Editing a minibinder against a DUF1579 domain-containing protein

The target was a DUF1579 domain-containing protein from Alphaproteobacteria.

Target sequence: MTMRTKLSLAISLASALTISDAAMGDDANAAAEDARYDFMLGVWELEAATMQPDQSLMPGTGVMTVYPVHEGQSLQADMQVEFEDGTGFIGTTMRTYDYANGNWAVSWIPAGAQAAAGAVANWQDDRMVEIWPAGEDRMGAFENTLTVSEITEDRFVVSADRHYVNGPTIEGVWRYVATRRSDDEMAH

Starting binder sequence: MKEKNAFGYDEEFLELWYELKEAIKKVKEEGTEESIEEFERLLNELKKENGDSSFFFPYEYFLLR

Predicted structure:
């Protein structure tokens, strides 16, 4: 059974038009959802900030290059960031639409990592929301919610909030503004 | 009871973290094996204190350079 030809008959609407709309809508909806991250394709200049253990923000700059891989089935985003103190990171995010579940599978593999972290993402209104089940620290278990918003052809904003299960929500623990680098500049 | 910030870190943890930040400066200024080993020792000590590993990503990458 392929997602592209499968009718979702689980919807209990009585009309053939409703069933036909669900069948046609499933393929068109899935194709639309599979295109949700297409705005990220290209090369981006990043203005970033990370929250430090003392809750101060440390600014950084970076570059992110996003391109299709696996014959277009996934998007690979390679990111490099340098912070004011000379520290930074390099890593790769893979994003693949999961047709069976109707959401996005996202993985993060930083340079030198022994394992990848994973998230699930869903489009909500005019933004993408990634749920990163990040783990546990001194305050206990937490999740990070990363929101990609203010999306235009040449700009978007990322902000991650930390939600402690038995504690506070801390907004903006990781954030950046991405500005598209032009094709003419890359060619030069 | 000691004051803790929103991440649950008290002043003792933050003082160790400030030592890590100072060690970063010494690695940048000196670049000696000793300065790198001290930075790595402090980073590992902070990680043993059950700190959030996401806070340590920039420092881990600093060692990869």
């Amino acid at each position: 059974m392929t997602m592209r030809t499968k009718l979702s008959l689980a919807i209990s609407l009585a009309s053939a038009l409703t069933i036909s709309d669900a069948a046609m809508g499933d393929d068109a909806n899935a194709a639309a959802e599979d295109a949700r991250y297409d705005f990220m394709l290209g090369v981006w200049e990043l203005e970033a900030a990370t929250m430090q253990p003392d809750q101060s923000l440390m600014p950084g700059t970076g570059v992110m290059t996003v391109y299709p891989v696996h014959e277009g089935q996934s998007l690979q985003a390679d990111m490099q960031v340098e912070f004011e103190d000379g520290t930074g990171f390099i890593g790769t995010t893979m994003r693949t639409y999961d047709y069976a579940n109707g959401n996005w599978a996202v993985s993060w593999i930083p340079a030198g990592a022994q394992a990848a972290a994973g998230a699930v993402a869903n489009w909500q209104d005019d933004r993408m929301v990634e749920i990163w089940p990040a783990g546990e620290d001194r305050m206990g278990a937490f999740e990070n919610t990363l929101t990609v918003s203010e999306i235009t052809e040449d700009r978007f904003v990322v902000s991650a909030d930390r939600h402690y299960v038995n504690g506070p929500t801390i907004e903006g623990v990781w954030r950046y503004v991405a500005t598209r680098r032009s094709d003419d500049e890359m060619a030069h | 009871m000691k004051e803790k910030n929103a991440f649950g870190y008290d002043e003792e943890f933050l003082e160790l973290w400030y030592e890590l930040k100072e060690a970063i400066k010494k690695v940048k200024e000196e670049g000696t094996e000793e300065s790198i080993e001290e930075f790595e020792r402090l980073l590992n000590e902070l990680k043993k204190e059950n700190g959030d590993s996401s806070f340590f990503f920039p420092y881990e990458y600093f060692l990869l350079r």

All structures and changes in binding reported here were predicted by computation; none was measured.

Design 1. Glu49Lys/Asp52Glu/Phe55Tyr made the modelled interaction far weaker than that of the starting binder, the first template. Binder Phe55 had rested against target Gln52 and Pro53, whereas Tyr55, in a shifted pose, met target Phe142 and Arg162. Glu52 lost the aspartate's packing with target Asp137 and Phe142. A new backbone hydrogen bond from Lys49 to target Arg138 apparently did not compensate.

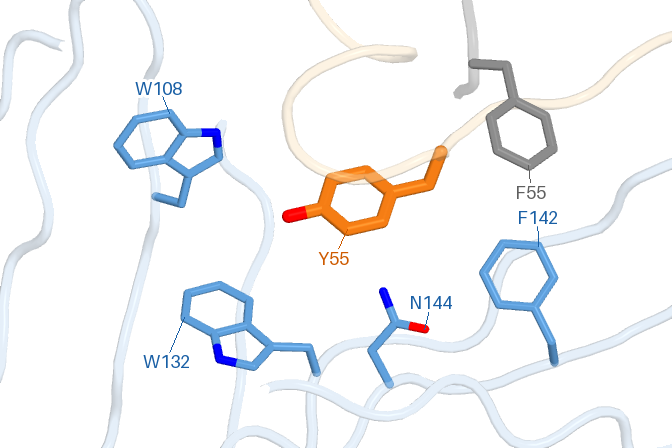
Phe55Tyr near target Trp108, Trp132 and Phe142, with the old binder laid onto the new pose (old side chain gray, new orange, target residues blue). Dashes in these pictures mark polar contacts in a single prediction; the description keeps to bonds found in a majority of the models.

Design 2. Asn5His/Ile24Arg was predicted to destabilize the complex severely. Binder Asn5 had hydrogen-bonded from its loop to the backbone of target Pro53, while Ile24, on helix 1, had grazed target Asp85 and Thr87. The edited binder could not be placed reliably, leaving the cause unresolved.

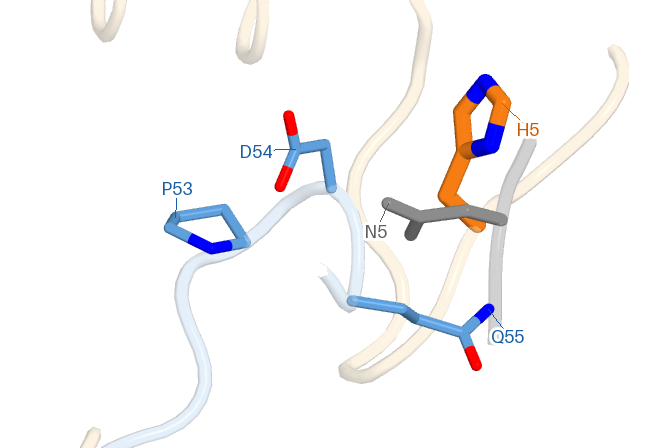
Asn5His beside target Pro53, Asp54 and Gln55.

Design 3. Lys28Leu/Asn50Asp/Tyr61Phe left the modelled interaction about the same and was not kept. Leu28 only brushed target Gly86, where lysine had packed, while Asp50 formed a backbone-to-backbone hydrogen bond with target Arg138. On helix 3, Phe61 retained tyrosine's contacts with target Gly88, Phe89 and Ile90 and added Ala111, suggesting that the hydroxyl was dispensable.

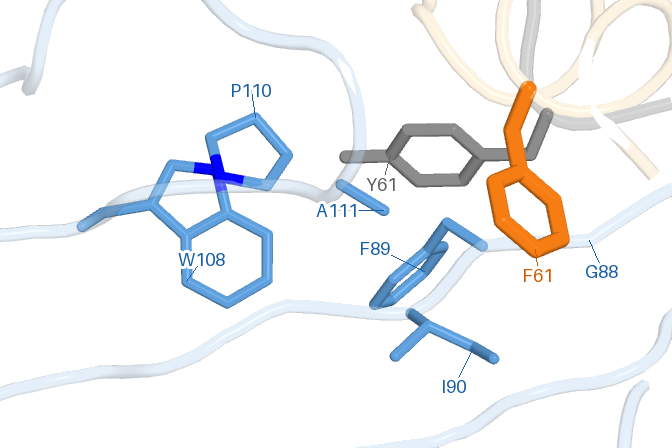
Tyr61Phe with target Gly88, Phe89, Ile90 and Ala111.

Design 4. With Phe7Trp/Trp17Ile, the modelled interaction became much weaker, and no dependable pose emerged. Binder Phe7 had nestled among target residues including Met51, Tyr164, Ile170 and Val173, and Trp17 had covered target Gln52 through Asp54. Tryptophan may have been too bulky for the first site, or isoleucine too small for the second.

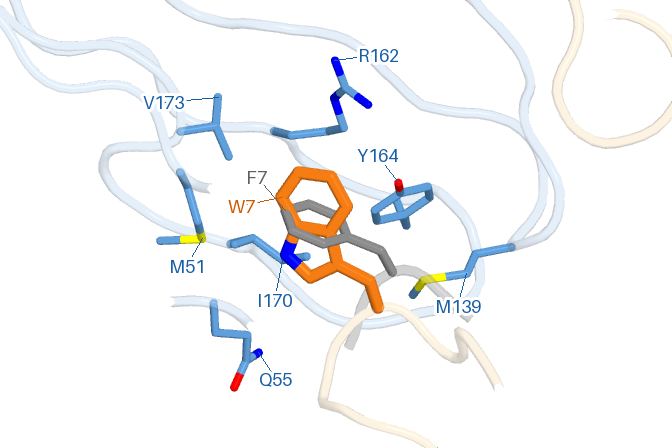
Phe7Trp among target Met51, Tyr164, Ile170 and Val173.

Design 5. Tyr9Lys/Ile24Leu greatly destabilized the predicted complex, leaving its arrangement uncertain. The binder's loop residue Tyr9 had lain against target Pro53 and Arg138. Trading that ring for a positive charge beside arginine was a plausible cost, although it could not be separated from the milder edit at position 24.

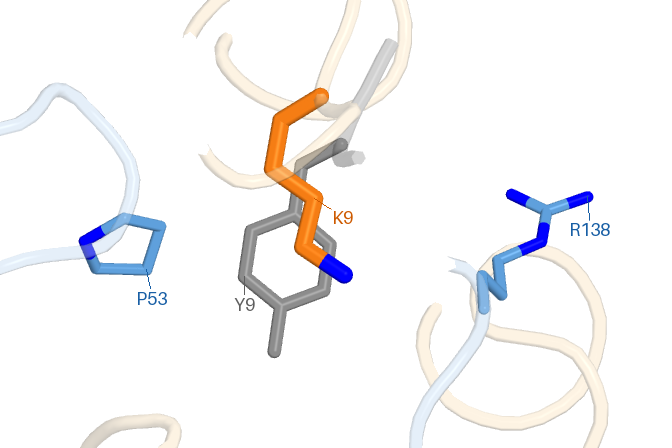
Tyr9Lys beside target Pro53 and Arg138.

Design 6. Lys4Leu/Ile24Phe/Lys28Leu strengthened the modelled interaction, and this design became the template. Phe24 packed against target Gly86 and Thr87, a stretch that isoleucine had hardly reached. Glycine leaves a strand's backbone exposed, which may suit a flat ring. Position 4 had no lasting contact before or after, and Leu28 had less than lysine, so Phe24 was the likeliest contributor, though not an isolated one. Elsewhere, binder Asp52 no longer sat near the like charge of target Asp137, and binder Trp17 lost target Gln52 and Asp54.

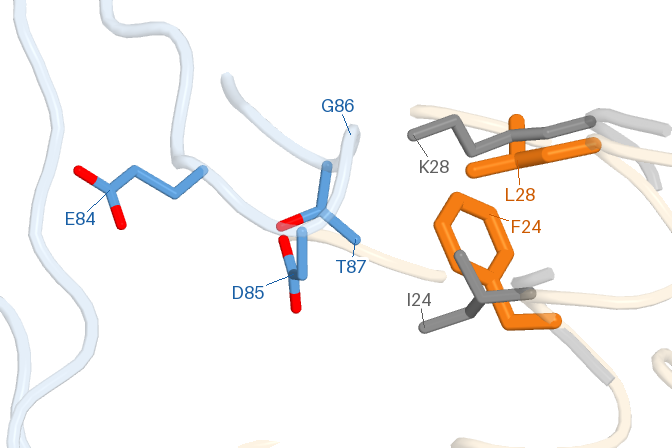
Ile24Phe/Lys28Leu along target Glu84, Asp85, Gly86 and Thr87.

Design 7. Leu14Val/Lys21Ser/Phe24Glu sharply weakened the modelled interaction and yielded no trustworthy pose. In the template, Leu14 had touched target Pro53 and Asp54, and Lys21 had made a hydrogen bond to target Gln52 and a salt bridge to Asp85. Shorter side chains probably fell short of these partners, while Glu24 replaced a ring with a negative charge near target Asp85.

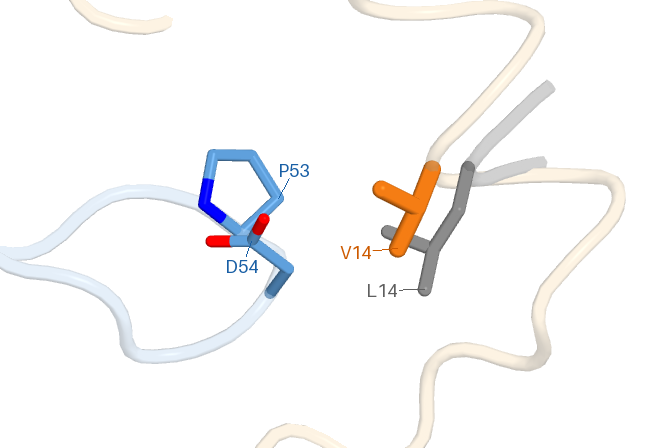
Leu14Val next to target Pro53 and Asp54.

Design 8. Trp17Phe/Asp52Asn/Tyr61Phe was predicted to leave stability essentially unchanged, so the template stayed. Phe17 kept tryptophan's contact with target Pro53 and added Gln52. Neutral Asn52 settled against target Asp137 and Phe142, whereas the template's aspartate had no stable partner, and Phe61 matched tyrosine's contacts. The added packing brought no clear benefit.

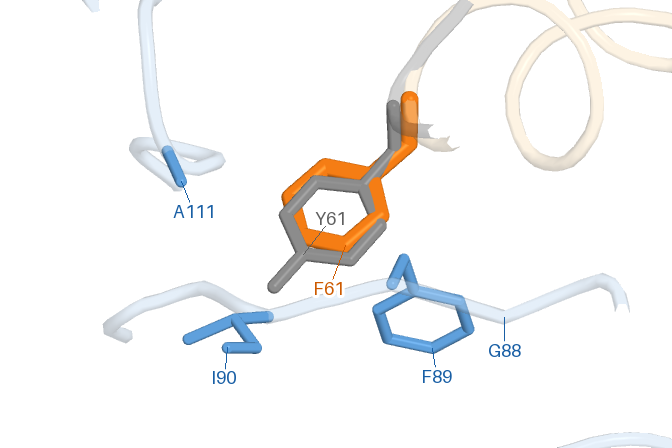
Tyr61Phe facing target Gly88, Phe89, Ile90 and Ala111.

Design 9. After Phe24Tyr/Leu28Ile/Tyr59His, the modelled interaction was far weaker. Tyr24 preserved the ring's packing and hydrogen-bonded to the backbone of target Gly86, but His59 lost tyrosine's hold on target Thr87, and Ile28 lost leucine's light contact. The pose shifted, and binder Phe57 left target Phe89 and Pro110. Loosening helix 3 may have outweighed the new bond.

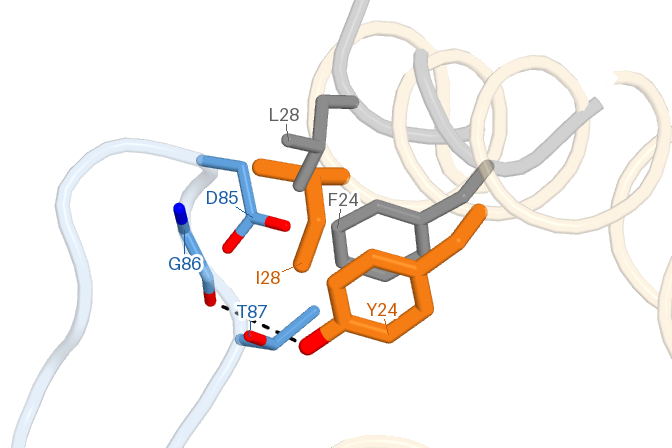
Phe24Tyr/Leu28Ile near target Asp85, Gly86 and Thr87.

Design 10. Phe13Tyr/Tyr18Leu/Phe57Ile was predicted to destabilize the complex heavily. Leu18 gave up tyrosine's hydrogen bond and packing with target Asp54. Ile57 merely skimmed target Gly88 and Phe89, whereas phenylalanine had pressed against Phe89 and Pro110, and position 13 switched from target Arg138 to Pro53. Either lost ring could have mattered.

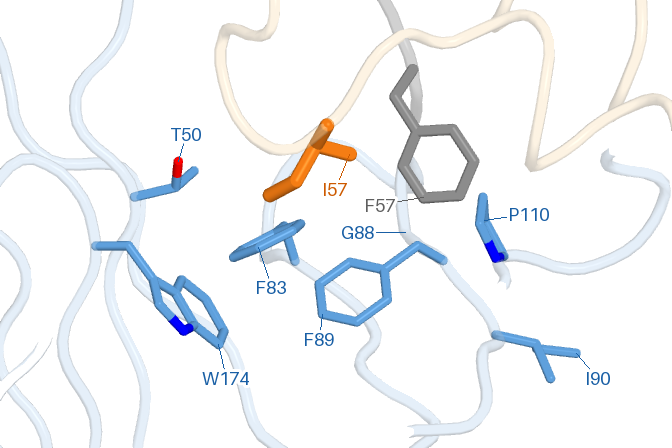
Phe57Ile with target Gly88, Phe89, Ile90 and Pro110.

Design 11. Phe7Tyr/Phe57Tyr/Tyr59Asn gave a much weaker modelled interaction, without a credible pose. Binder Phe7 and Phe57 had occupied largely nonpolar sites, where added hydroxyls might have lacked partners. Asn59 also removed the ring that had leaned on target Thr87.

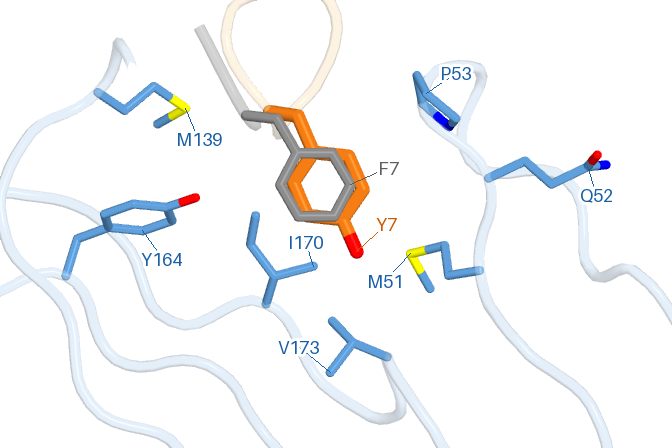
Phe7Tyr among target Met51, Tyr164, Ile170 and Val173.

Design 12. Ala6Arg/Phe24Glu/Tyr59Phe severely destabilized the predicted complex, and the binder's position became unclear. Small Ala6 had fitted against target Ile170 while its backbone bonded to target Gln55, an arrangement arginine might crowd. Glu24 again removed the ring over target Gly86, and Phe59 lacked a hydroxyl, but their separate effects were unknown.

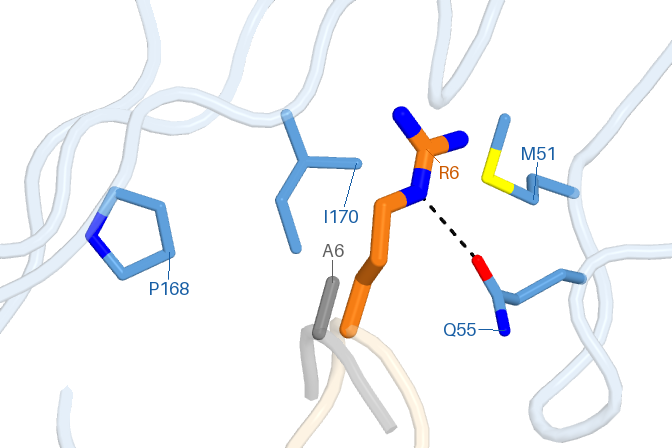
Ala6Arg near target Met51, Gln55, Pro168 and Ile170.

Design 13. Trp17Phe/Asn50Asp/Asp52Asn was predicted to stabilize the complex and was carried forward as the template. Phe17 again added target Gln52 to Pro53. Positions 50 and 52, previously making little or no contact, formed backbone-to-backbone hydrogen bonds with target Arg138 and Glu136, respectively, although Asp50 lay near the negative target Asp137. All these edits had appeared in the neutral designs 3 or 8, so the gain may have required both bonds together.

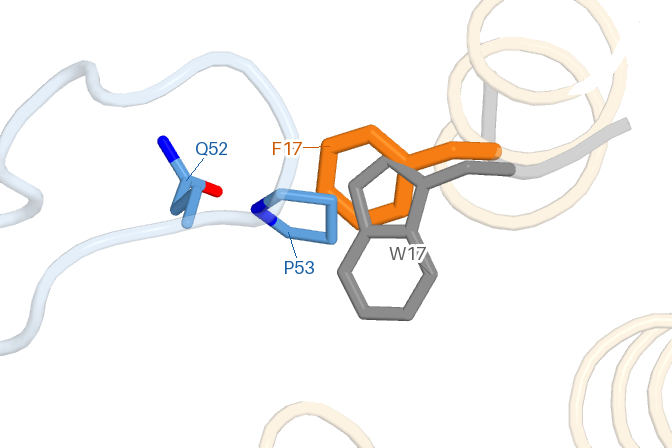
Trp17Phe beside target Gln52 and Pro53.

Design 14. With Phe7Ala/Tyr9Val/Asp50Tyr, the modelled interaction weakened greatly. Ala7 still touched target Met51, Pro53 and Gln55 but no longer reached Tyr164, Ile170 or Val173. Val9 lost target Arg138, and Tyr50 packed against that arginine without the earlier backbone bond. Vacating the hydrophobic site probably accounted for part of the loss.

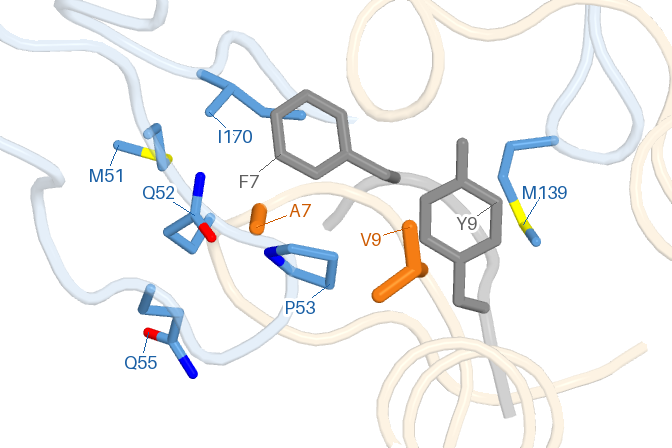
Phe7Ala/Tyr9Val near target Met51, Pro53, Gln55 and Ile170, with the old binder laid onto the new pose.

Design 15. Leu20Phe/Tyr61Phe made no appreciable difference to the modelled interaction and was not retained. Neither residue at position 20 engaged the target consistently, and Phe61 covered the same target patch as tyrosine, Gly88 through Ile90 and Ala111.

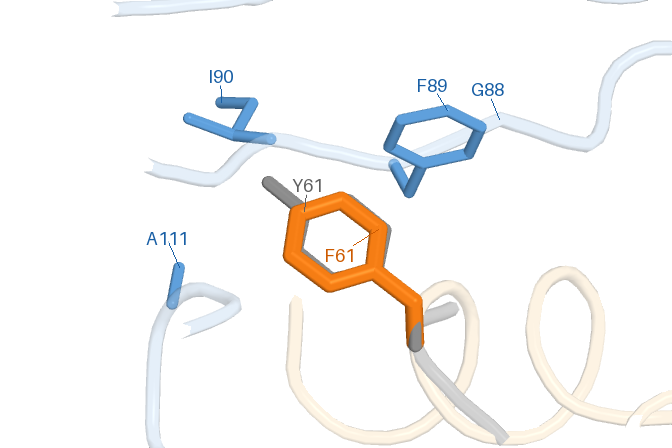
Tyr61Phe alongside target Gly88, Phe89, Ile90 and Ala111.

Design 16. Ser54Gly/Tyr61Phe made the modelled interaction stronger, and both edits were kept. Gly54 lost serine's faint contact with target Arg162, while Phe61 held target Phe89, Ile90 and Ala111 but lost Gly88. These contacts did not explain the gain. Since Tyr61Phe had otherwise appeared in neutral designs, glycine may have helped by easing the turn into helix 3, but it was never tested alone.

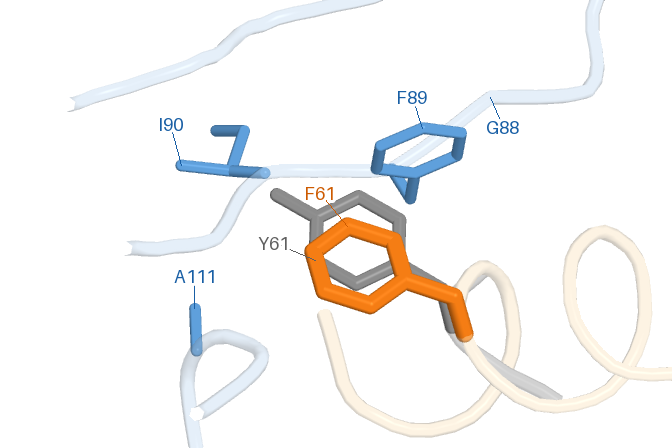
Tyr61Phe near target Gly88, Phe89, Ile90 and Ala111.

Design 16 was the best overall, with a confidently modelled interface and a far stronger predicted interaction than the starting binder. It carried Lys4Leu/Trp17Phe/Ile24Phe/Lys28Leu/Asn50Asp/Asp52Asn/Ser54Gly/Tyr61Phe.

Final binder sequence: MKELNAFGYDEEFLELFYELKEAFKKVLEEGTEESIEEFERLLNELKKEDGNSGFFFPYEFFLLR

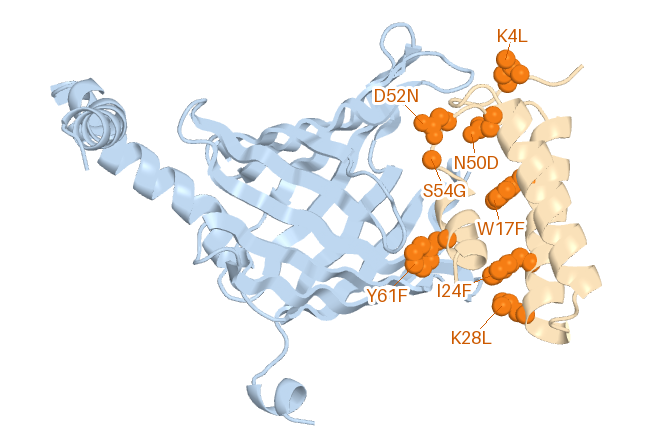
The final complex, with the target pale blue, the binder pale orange and side chains differing from the start as orange spheres.

The predictions favored aromatic packing supported by polar contacts, though grouped edits made each positional preference an inference. On the binder, they favored Phe7 against target Met51, Tyr164, Ile170 and Val173, flanked by Asn5, a small Ala6 and Tyr9. Helix 1 was best served by Leu14 and an aromatic residue 17 over target Pro53, Tyr18 bonding to target Asp54, Lys21 pairing with target Asp85, and Phe24 over target Gly86 and Thr87.

Farther along the binder, they favored Asp50 with Asn52, bonded through the backbone to target Arg138 and Glu136, possibly glycine at 54, and Phe55 against target Gln52 and Pro53. Helix 3 contributed Phe57 against target Phe89 and Pro110, Tyr59 against target Asp85 and Thr87, and phenylalanine or tyrosine at 61 over target Ile90. The changes to avoid were those found in designs with much weaker predicted binding: resizing Phe7, adding hydroxyls at 7, 24, 55 or 57, removing the rings at 9, 18 or 57, replacing Tyr59, shortening Leu14 or Lys21, and placing either charge at 24.